The target was the protein component of ribonuclease P from Desulfofervidus auxilii, part of the enzyme that trims precursor tRNAs. The site spanned helix, strand and loop segments, mixing hydrophobic side chains with lysines, arginine and exposed backbone.

Target sequence: MKLFGFSKKEHIRKRKDFLAVIASGQKLQTEHFIIYMKVNSQPFSRLGITVSRQVGKAVQRNRVKRLLREFFRLHKKDFYRGLDLVIIAKKGAADLTYQQVSGELSKVLRCKD

The binder was an antibody Fv, starting from: VH: QVQLQESGPGLVKPSETLSLTCTVSGFSVNDYELHWVRQAPGKGLEWLGVIIFDGLTLYNTPFTSRLTISVDTSKNQFSLKLSSVTAADTAVYYCARADDRALDHWGQGTLVTVSS VL: EIVLTQSPDFQSVTPKEKVTITCRASQSIGSSLHWYQQKPDQSPKLLIKHASTLESGIPSRFSGSGSGTDFTLTINSLEAEDAATYYCQQSYTGEWTFGQGTKLEIK

This is the structural model for those sequences.
Amino acid sequence: MKLFGFSKKEHIRKRKDFLAVIASGQKLQTEHFIIYMKVNSQPFSRLGITVSRQVGKAVQRNRVKRLLREFFRLHKKDFYRGLDLVIIAKKGAADLTYQQVSGELSKVLRCKD
Amino acid sequence: QVQLQESGPGLVKPSETLSLTCTVSGFSVNDYELHWVRQAPGKGLEWLGVIIFDGLTLYNTPFTSRLTISVDTSKNQFSLKLSSVTAADTAVYYCARADDRALDHWGQGTLVTVSS
Amino acid sequence: EIVLTQSPDFQSVTPKEKVTITCRASQSIGSSLHWYQQKPDQSPKLLIKHASTLESGIPSRFSGSGSGTDFTLTINSLEAEDAATYYCQQSYTGEWTFGQGTKLEIK
């Protein structure tokens, strides 16, 4: 497994798994994101993303998804245990740089920028 | 001025669907998490569920098969439907807004009685 | 499910005394605990958020403390208008819960 890759198994794709992380995972909130995180029993972390239409048009929403995937790819080695992360992007997220996304998420996830 | 107001029938027959609407003013339903909470007569508060941005919902586990929460952005409203009601569903129903995970504004509540 | 247990269920108190209500969580919830006041025939009203932050417009005689599993609501000089039922609520997970309530009456 590549240290900074983002493979298919690292995606939370099933709705049931997605909702389970939301229901029982720790909820954290920043200015532009809602984050749910739950320790999983896997040797790797997984990421699920929802970007609301309030964020903008498809181009803007896809940009937010790319920024969040980049954050996950670069920081997943810093997670002590395998984590399931669900991230919901709020209004204004499309205006952020990667540095702003990383800074905002690193504070609540307690990892290095 | 932030306000929430519940509306709907105060009497519902057993096995039917309880349906309530919350009309909000002073903020957009798209900008906040919107919750339903109920209180049976003489009992405590029971969280029912939430609707989050663009219709993502989460329901309290006992209600997952009977509860629907929805939003109508054009009317600045969100609603509750609880199917297959029994006398145990008799309660005051509150809509509420969350800000930073706390319920900072509540509607006045509406009593719904389930009776033949 | 995170269970919140309040103590006491009921308390009859004298005006101007200090009142302490506790809330214990079945697991650690950090500071993700909030307190509400509900007067008879009224909607709940937010008093304290995030364990210890006083909501705007709430009298300073109310305070909150605690973290992890044990939380306390304190009313430092009880007034007659404080006769109400008090609820704690956790927002640590996506599925929220309330404590069973503590009813305060004035002697």

All structures and changes in binding described here were predicted, and none was measured. Binder residues carry HC or LC for the heavy or light chain, unprefixed residues belong to the target, and numbering runs sequentially along each chain. Each round was compared with the baseline, the best design up to that point.

Round 1 tried HC D100→I in CDR-H3, where the aspartate had no consistent contact with the target. Predicted affinity fell sharply, and the complex could not be modelled reliably. The contacts did not explain this, though the aspartate may have supported the loop's shape.

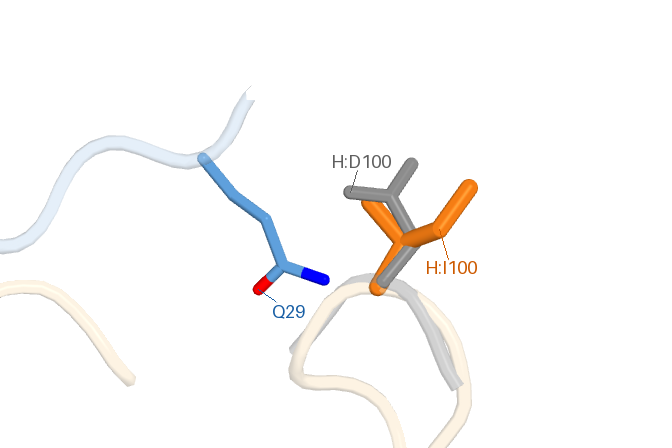
HC D100→I overlaid on the baseline pose near Q29, with the old side chain gray, the new one orange and the target blue. Throughout, dashed lines are the polar contacts of just the one model drawn; only those that persist from model to model count as bonds in the text.

Round 2 made the change HC G55→D in CDR-H2, at a glycine that formed no lasting target contact. It was predicted to be highly deleterious. No dependable binding pose emerged, and the contacts gave no reason why this baseline rejected the aspartate.

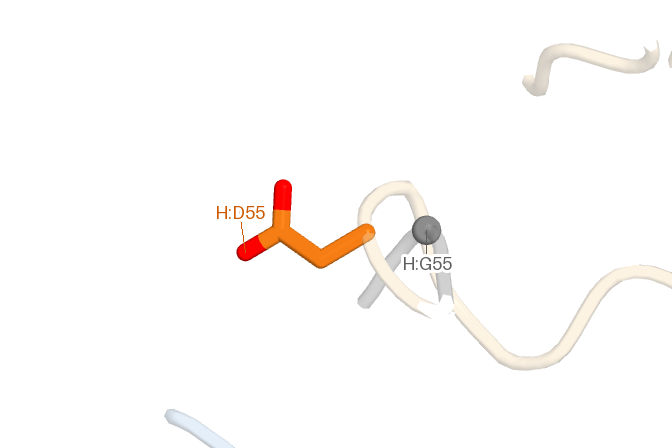
HC G55→D overlaid on the baseline pose, with no target residue near enough to draw.

In round 3, HC L58→I altered a CDR-H2 leucine that rested against the helix residues I22 and A23. The variant was expected to be a much weaker binder, and its placement on the target was uncertain. Isoleucine is as large as leucine but branches closer to the backbone, so shape probably mattered here as well as hydrophobicity.

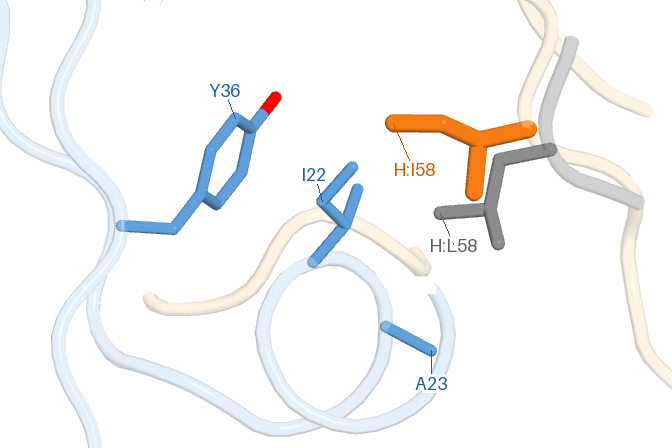
HC L58→I with target I22, A23 and Y36.

Round 4 tested HC D31→R in CDR-H1, where the aspartate only grazed Q54 and K91. The predicted effect was strongly negative, with no trustworthy model of the complex. Reversing the charge beside K91 may have turned attraction into repulsion.

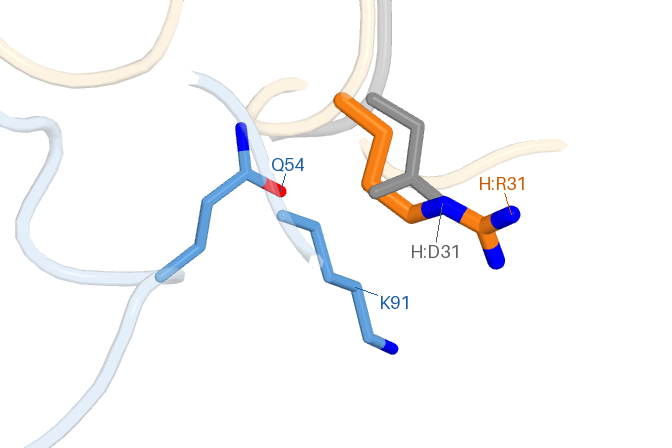
HC D31→R with target Q54 and K91.

Round 5 introduced HC D54→N. This CDR-H2 aspartate lay against S52 and R53 and hydrogen-bonded to the R53 backbone. The change was predicted to be harmful. The antibody took a different pose, in which the asparagine touched M37 and formed hydrogen bonds through its own backbone to Q26 and with the backbone of V108. Since the two side chains are close in size, the carboxylate probably helped hold the original arrangement.

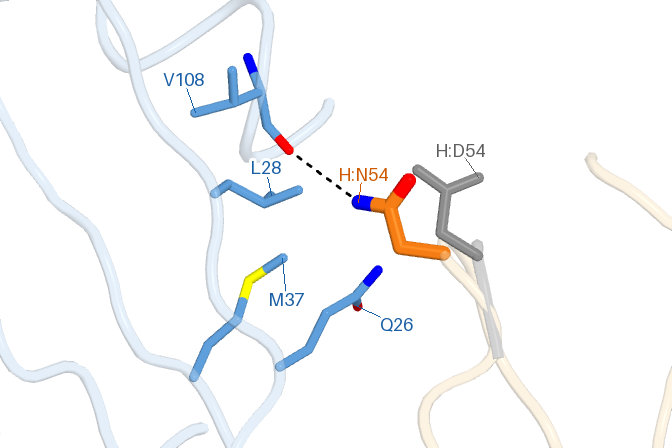
HC D54→N with target Q26, L28, M37 and V108, the old binder overlaid on the variant's pose.

Round 6 turned to CDR-L3 with LC G94→I. The glycine made backbone-to-backbone hydrogen bonds with I22 and A23. Predicted affinity dropped steeply, and no convincing pose was found. Such a close approach between backbones probably left no room for a bulky side chain.

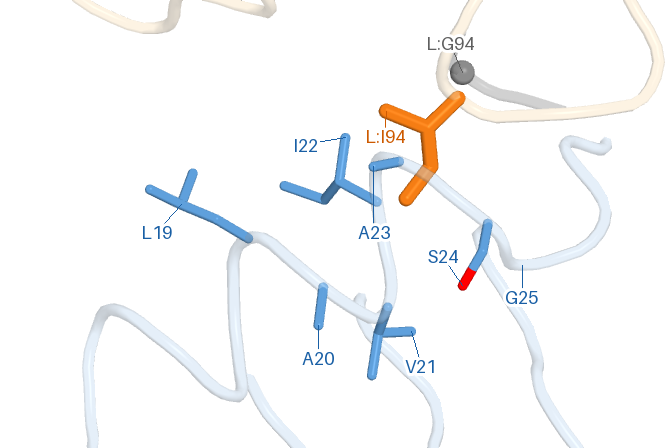
LC G94→I overlaid on the baseline pose beside target residues L19 through G25.

Next door, LC T93→N in round 7 replaced a threonine that sat against S24 and G25. This was predicted to be very harmful. The complex became too uncertain to read, but the longer, more polar amide may have fitted poorly where the compact threonine had nestled.

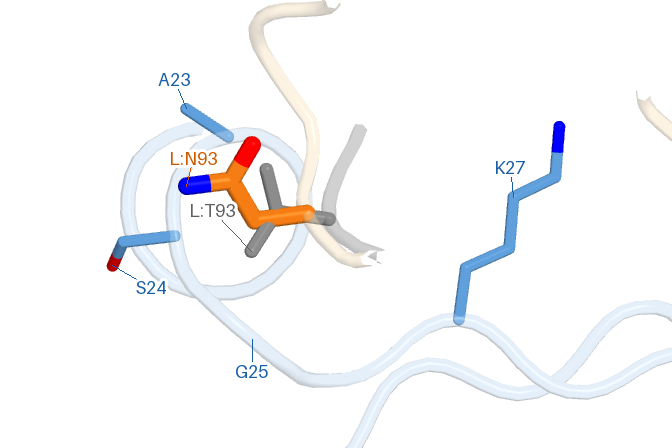
LC T93→N overlaid on the baseline pose with target A23, S24, G25 and K27.

Round 8 tried HC R101→M in CDR-H3. The arginine lay against K27 and hydrogen-bonded to its backbone. Predicted affinity rose, and the variant became the baseline. Methionine gave up the hydrogen bond but stretched along K27, L28 and Q29, while HC L56 gained contact with F18. A flexible, uncharged side chain probably suited this strand by covering more of it without placing a positive charge beside the lysine.

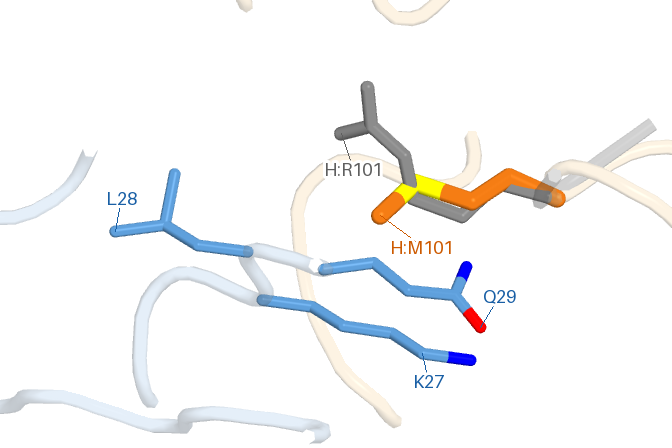
HC R101→M with target K27, L28 and Q29.

In round 9, HC F53→I changed a CDR-H2 phenylalanine that by then touched I34, I88 and K90. The change was predicted to be beneficial and was carried forward. Isoleucine kept I88 and K90 and traded I34 for S52, although HC N30 lost its backbone hydrogen bond to Q54. The smaller hydrophobic group may have let the loop settle more comfortably near S52.

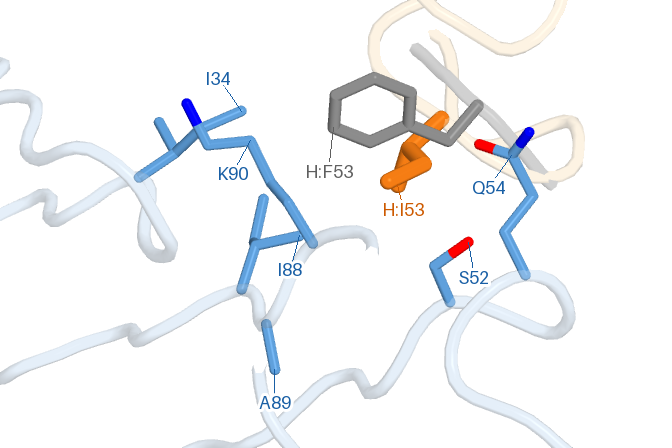
HC F53→I with target I34, S52, Q54, I88, A89 and K90.

Round 10 tested HC N30→G in CDR-H1, where the asparagine now only brushed Q54. It was predicted to be neutral and was not kept. Glycine brushed Q54 in the same way, suggesting that the side chain contributed little in this baseline.

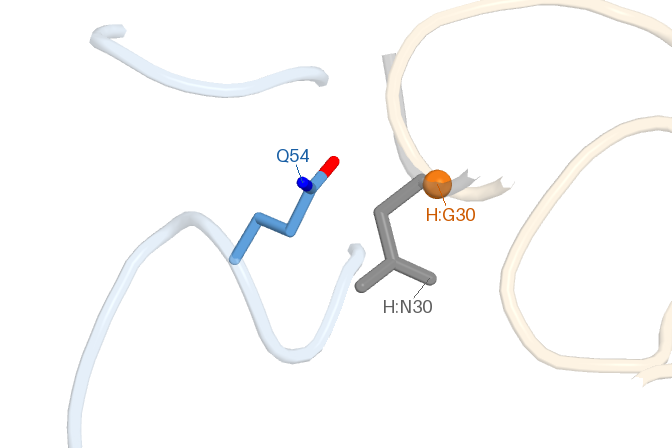
HC N30→G with target Q54.

Round 11 made the change HC D54→A. The aspartate still lay against S52 and R53, now with hydrogen bonds to both S52 and the R53 backbone. The variant was expected to be a far weaker binder and could not be placed reliably. Alanine's side chain cannot form those bonds, and together with the asparagine result this pointed to a need for the carboxylate itself.

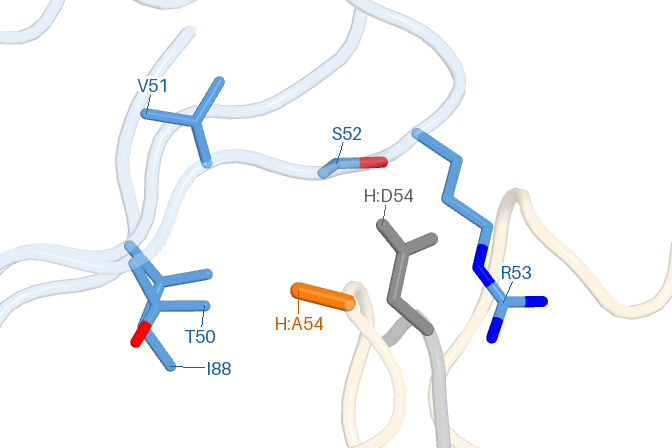
HC D54→A with target T50, V51, S52, R53 and I88.

In round 12, LC S91→G removed a CDR-L3 side chain at a position in marginal contact with K27. Predicted affinity was essentially unchanged, so the baseline stayed. Glycine kept the marginal contact, while HC L56 lost F18 and HC M101 lost Q29. Those two contacts apparently counted for little.

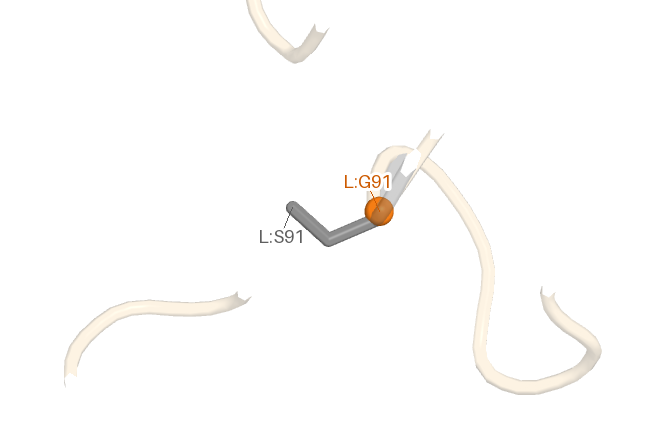
LC S91→G, with no target residue near enough to draw.

Round 13 introduced LC E95→R. This CDR-L3 glutamate touched A23 and shared a backbone-to-backbone hydrogen bond with it. The change was predicted to be harmless, but offered no gain and was not adopted. Arginine preserved both interactions, though HC L56 lost F18. The position likely tolerated opposite charges because it worked mainly through its backbone.

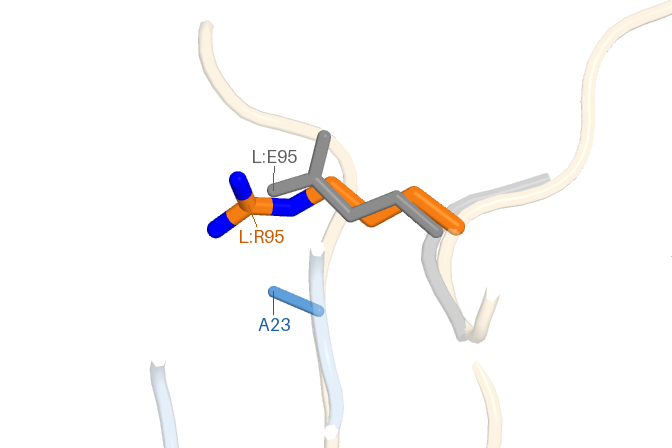
LC E95→R with target A23.

Round 14 tried LC G94→L, at the glycine whose backbone paired with those of I22 and A23. The predicted effect was severely negative, and no credible complex resulted. Leucine branches differently from isoleucine yet fared similarly, which implicated added bulk or the loss of glycine's backbone freedom.

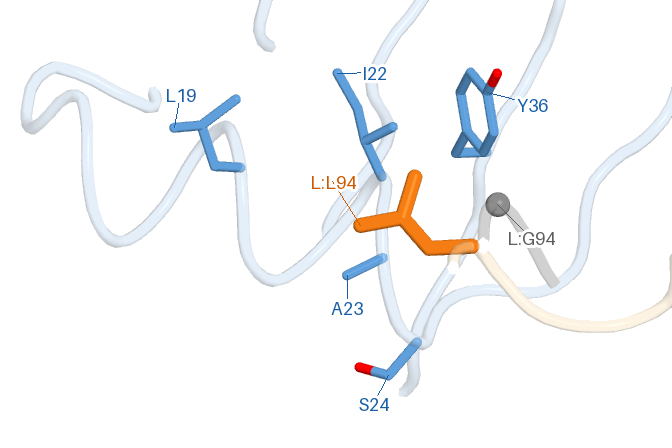
LC G94→L overlaid on the baseline pose with target L19, I22, A23, S24 and Y36.

Round 15 returned to HC G55→D, with the glycine still lacking any steady target partner. The change was predicted to be helpful and joined the baseline. The aspartate only skimmed R53, but HC N30 regained its backbone hydrogen bond to Q54 and HC L56 gained contact with I88. Attraction to R53 or a small shift of the loop may have been responsible. The same change had been strongly disfavored in round 2, before HC M101 and HC I53 were present, so its value depended on the surrounding sequence. Nearby HC I53 was the likelier influence, but no variant separated the two.

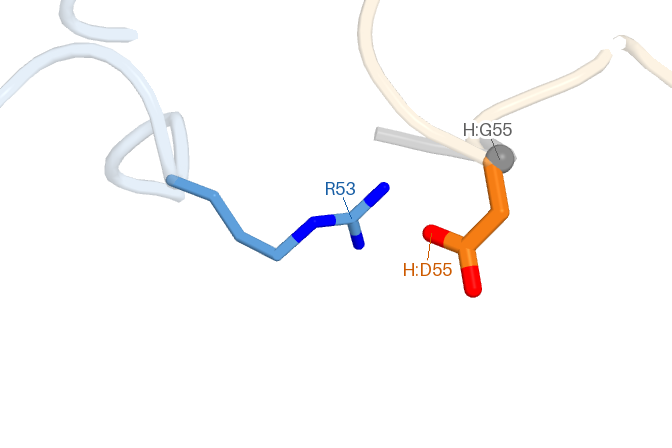
HC G55→D with target R53.

In round 16, HC I53→R replaced the isoleucine lying against S52, I88 and K90. Predicted affinity fell. Arginine still touched S52 and K90, but lost I88 and brought its positive charge close to K90. The hydrogen bonds from HC N30 to Q54 and from LC Y92 to Q26 also disappeared. Repulsion and poorer hydrophobic packing were the likely causes.

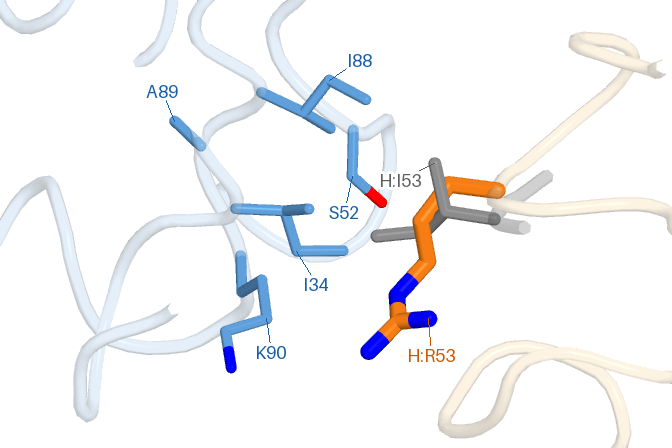
HC I53→R with target I34, S52, I88, A89 and K90.

Round 17 tested HC I52→Y in CDR-H2, where the isoleucine lightly touched I22, I34, Y36 and I88. It was predicted to be strongly deleterious. Tyrosine pressed against I22 and Y36 and hydrogen-bonded to Y36, but HC I53 lost I88, HC D54 lost its bond to S52, and HC N30 lost its bond to Q54. The larger ring probably displaced its neighbors, costing more than its own contacts were worth.

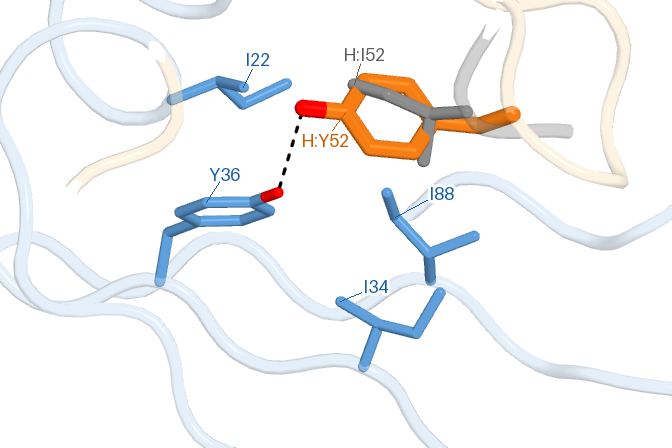
HC I52→Y with target I22, I34, Y36 and I88.

The best design overall was that of round 15, carrying HC F53→I/G55→D/R101→M. It was expected to be a much stronger binder than the start, and its interface was modelled with confidence.

Final sequence: VH: QVQLQESGPGLVKPSETLSLTCTVSGFSVNDYELHWVRQAPGKGLEWLGVIIIDDLTLYNTPFTSRLTISVDTSKNQFSLKLSSVTAADTAVYYCARADDMALDHWGQGTLVTVSS VL: EIVLTQSPDFQSVTPKEKVTITCRASQSIGSSLHWYQQKPDQSPKLLIKHASTLESGIPSRFSGSGSGTDFTLTINSLEAEDAATYYCQQSYTGEWTFGQGTKLEIK

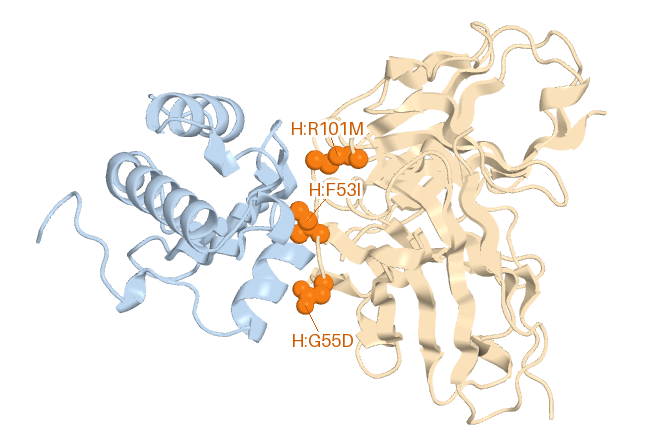
The final complex, with the target pale blue, the binder pale orange and the side chains that differ from the start as orange spheres.

The predictions favored a binder that met this target's basic residues with acidic or uncharged side chains. In the final model, HC D31 and HC E33 formed salt bridges with K91 and K27 respectively, and HC D54 hydrogen-bonded to S52 and the R53 backbone. HC D55 sat near R53, though it was favored only with the other two changes in place. Nonpolar side chains of suitable shape supplied much of the packing: HC M101 along K27 to Q29, HC I53 against I88 and K90, HC L56 on I22 and I88, and HC L58 on I22 and A23. LC Y92 through LC E95 held the target's backbone at I22, A23 and K27, with LC T93 and LC G94 preferred over the replacements tried.

The predictions disfavored positive charge near K27, K90 or K91, extra bulk at HC I52 or LC G94, and even conservative swaps at HC D54, HC L58 and LC T93. They also favored keeping HC D100 despite its lack of a steady target contact. HC N30, LC S91 and LC E95 each tolerated the one change tested, making them the likeliest places for variation.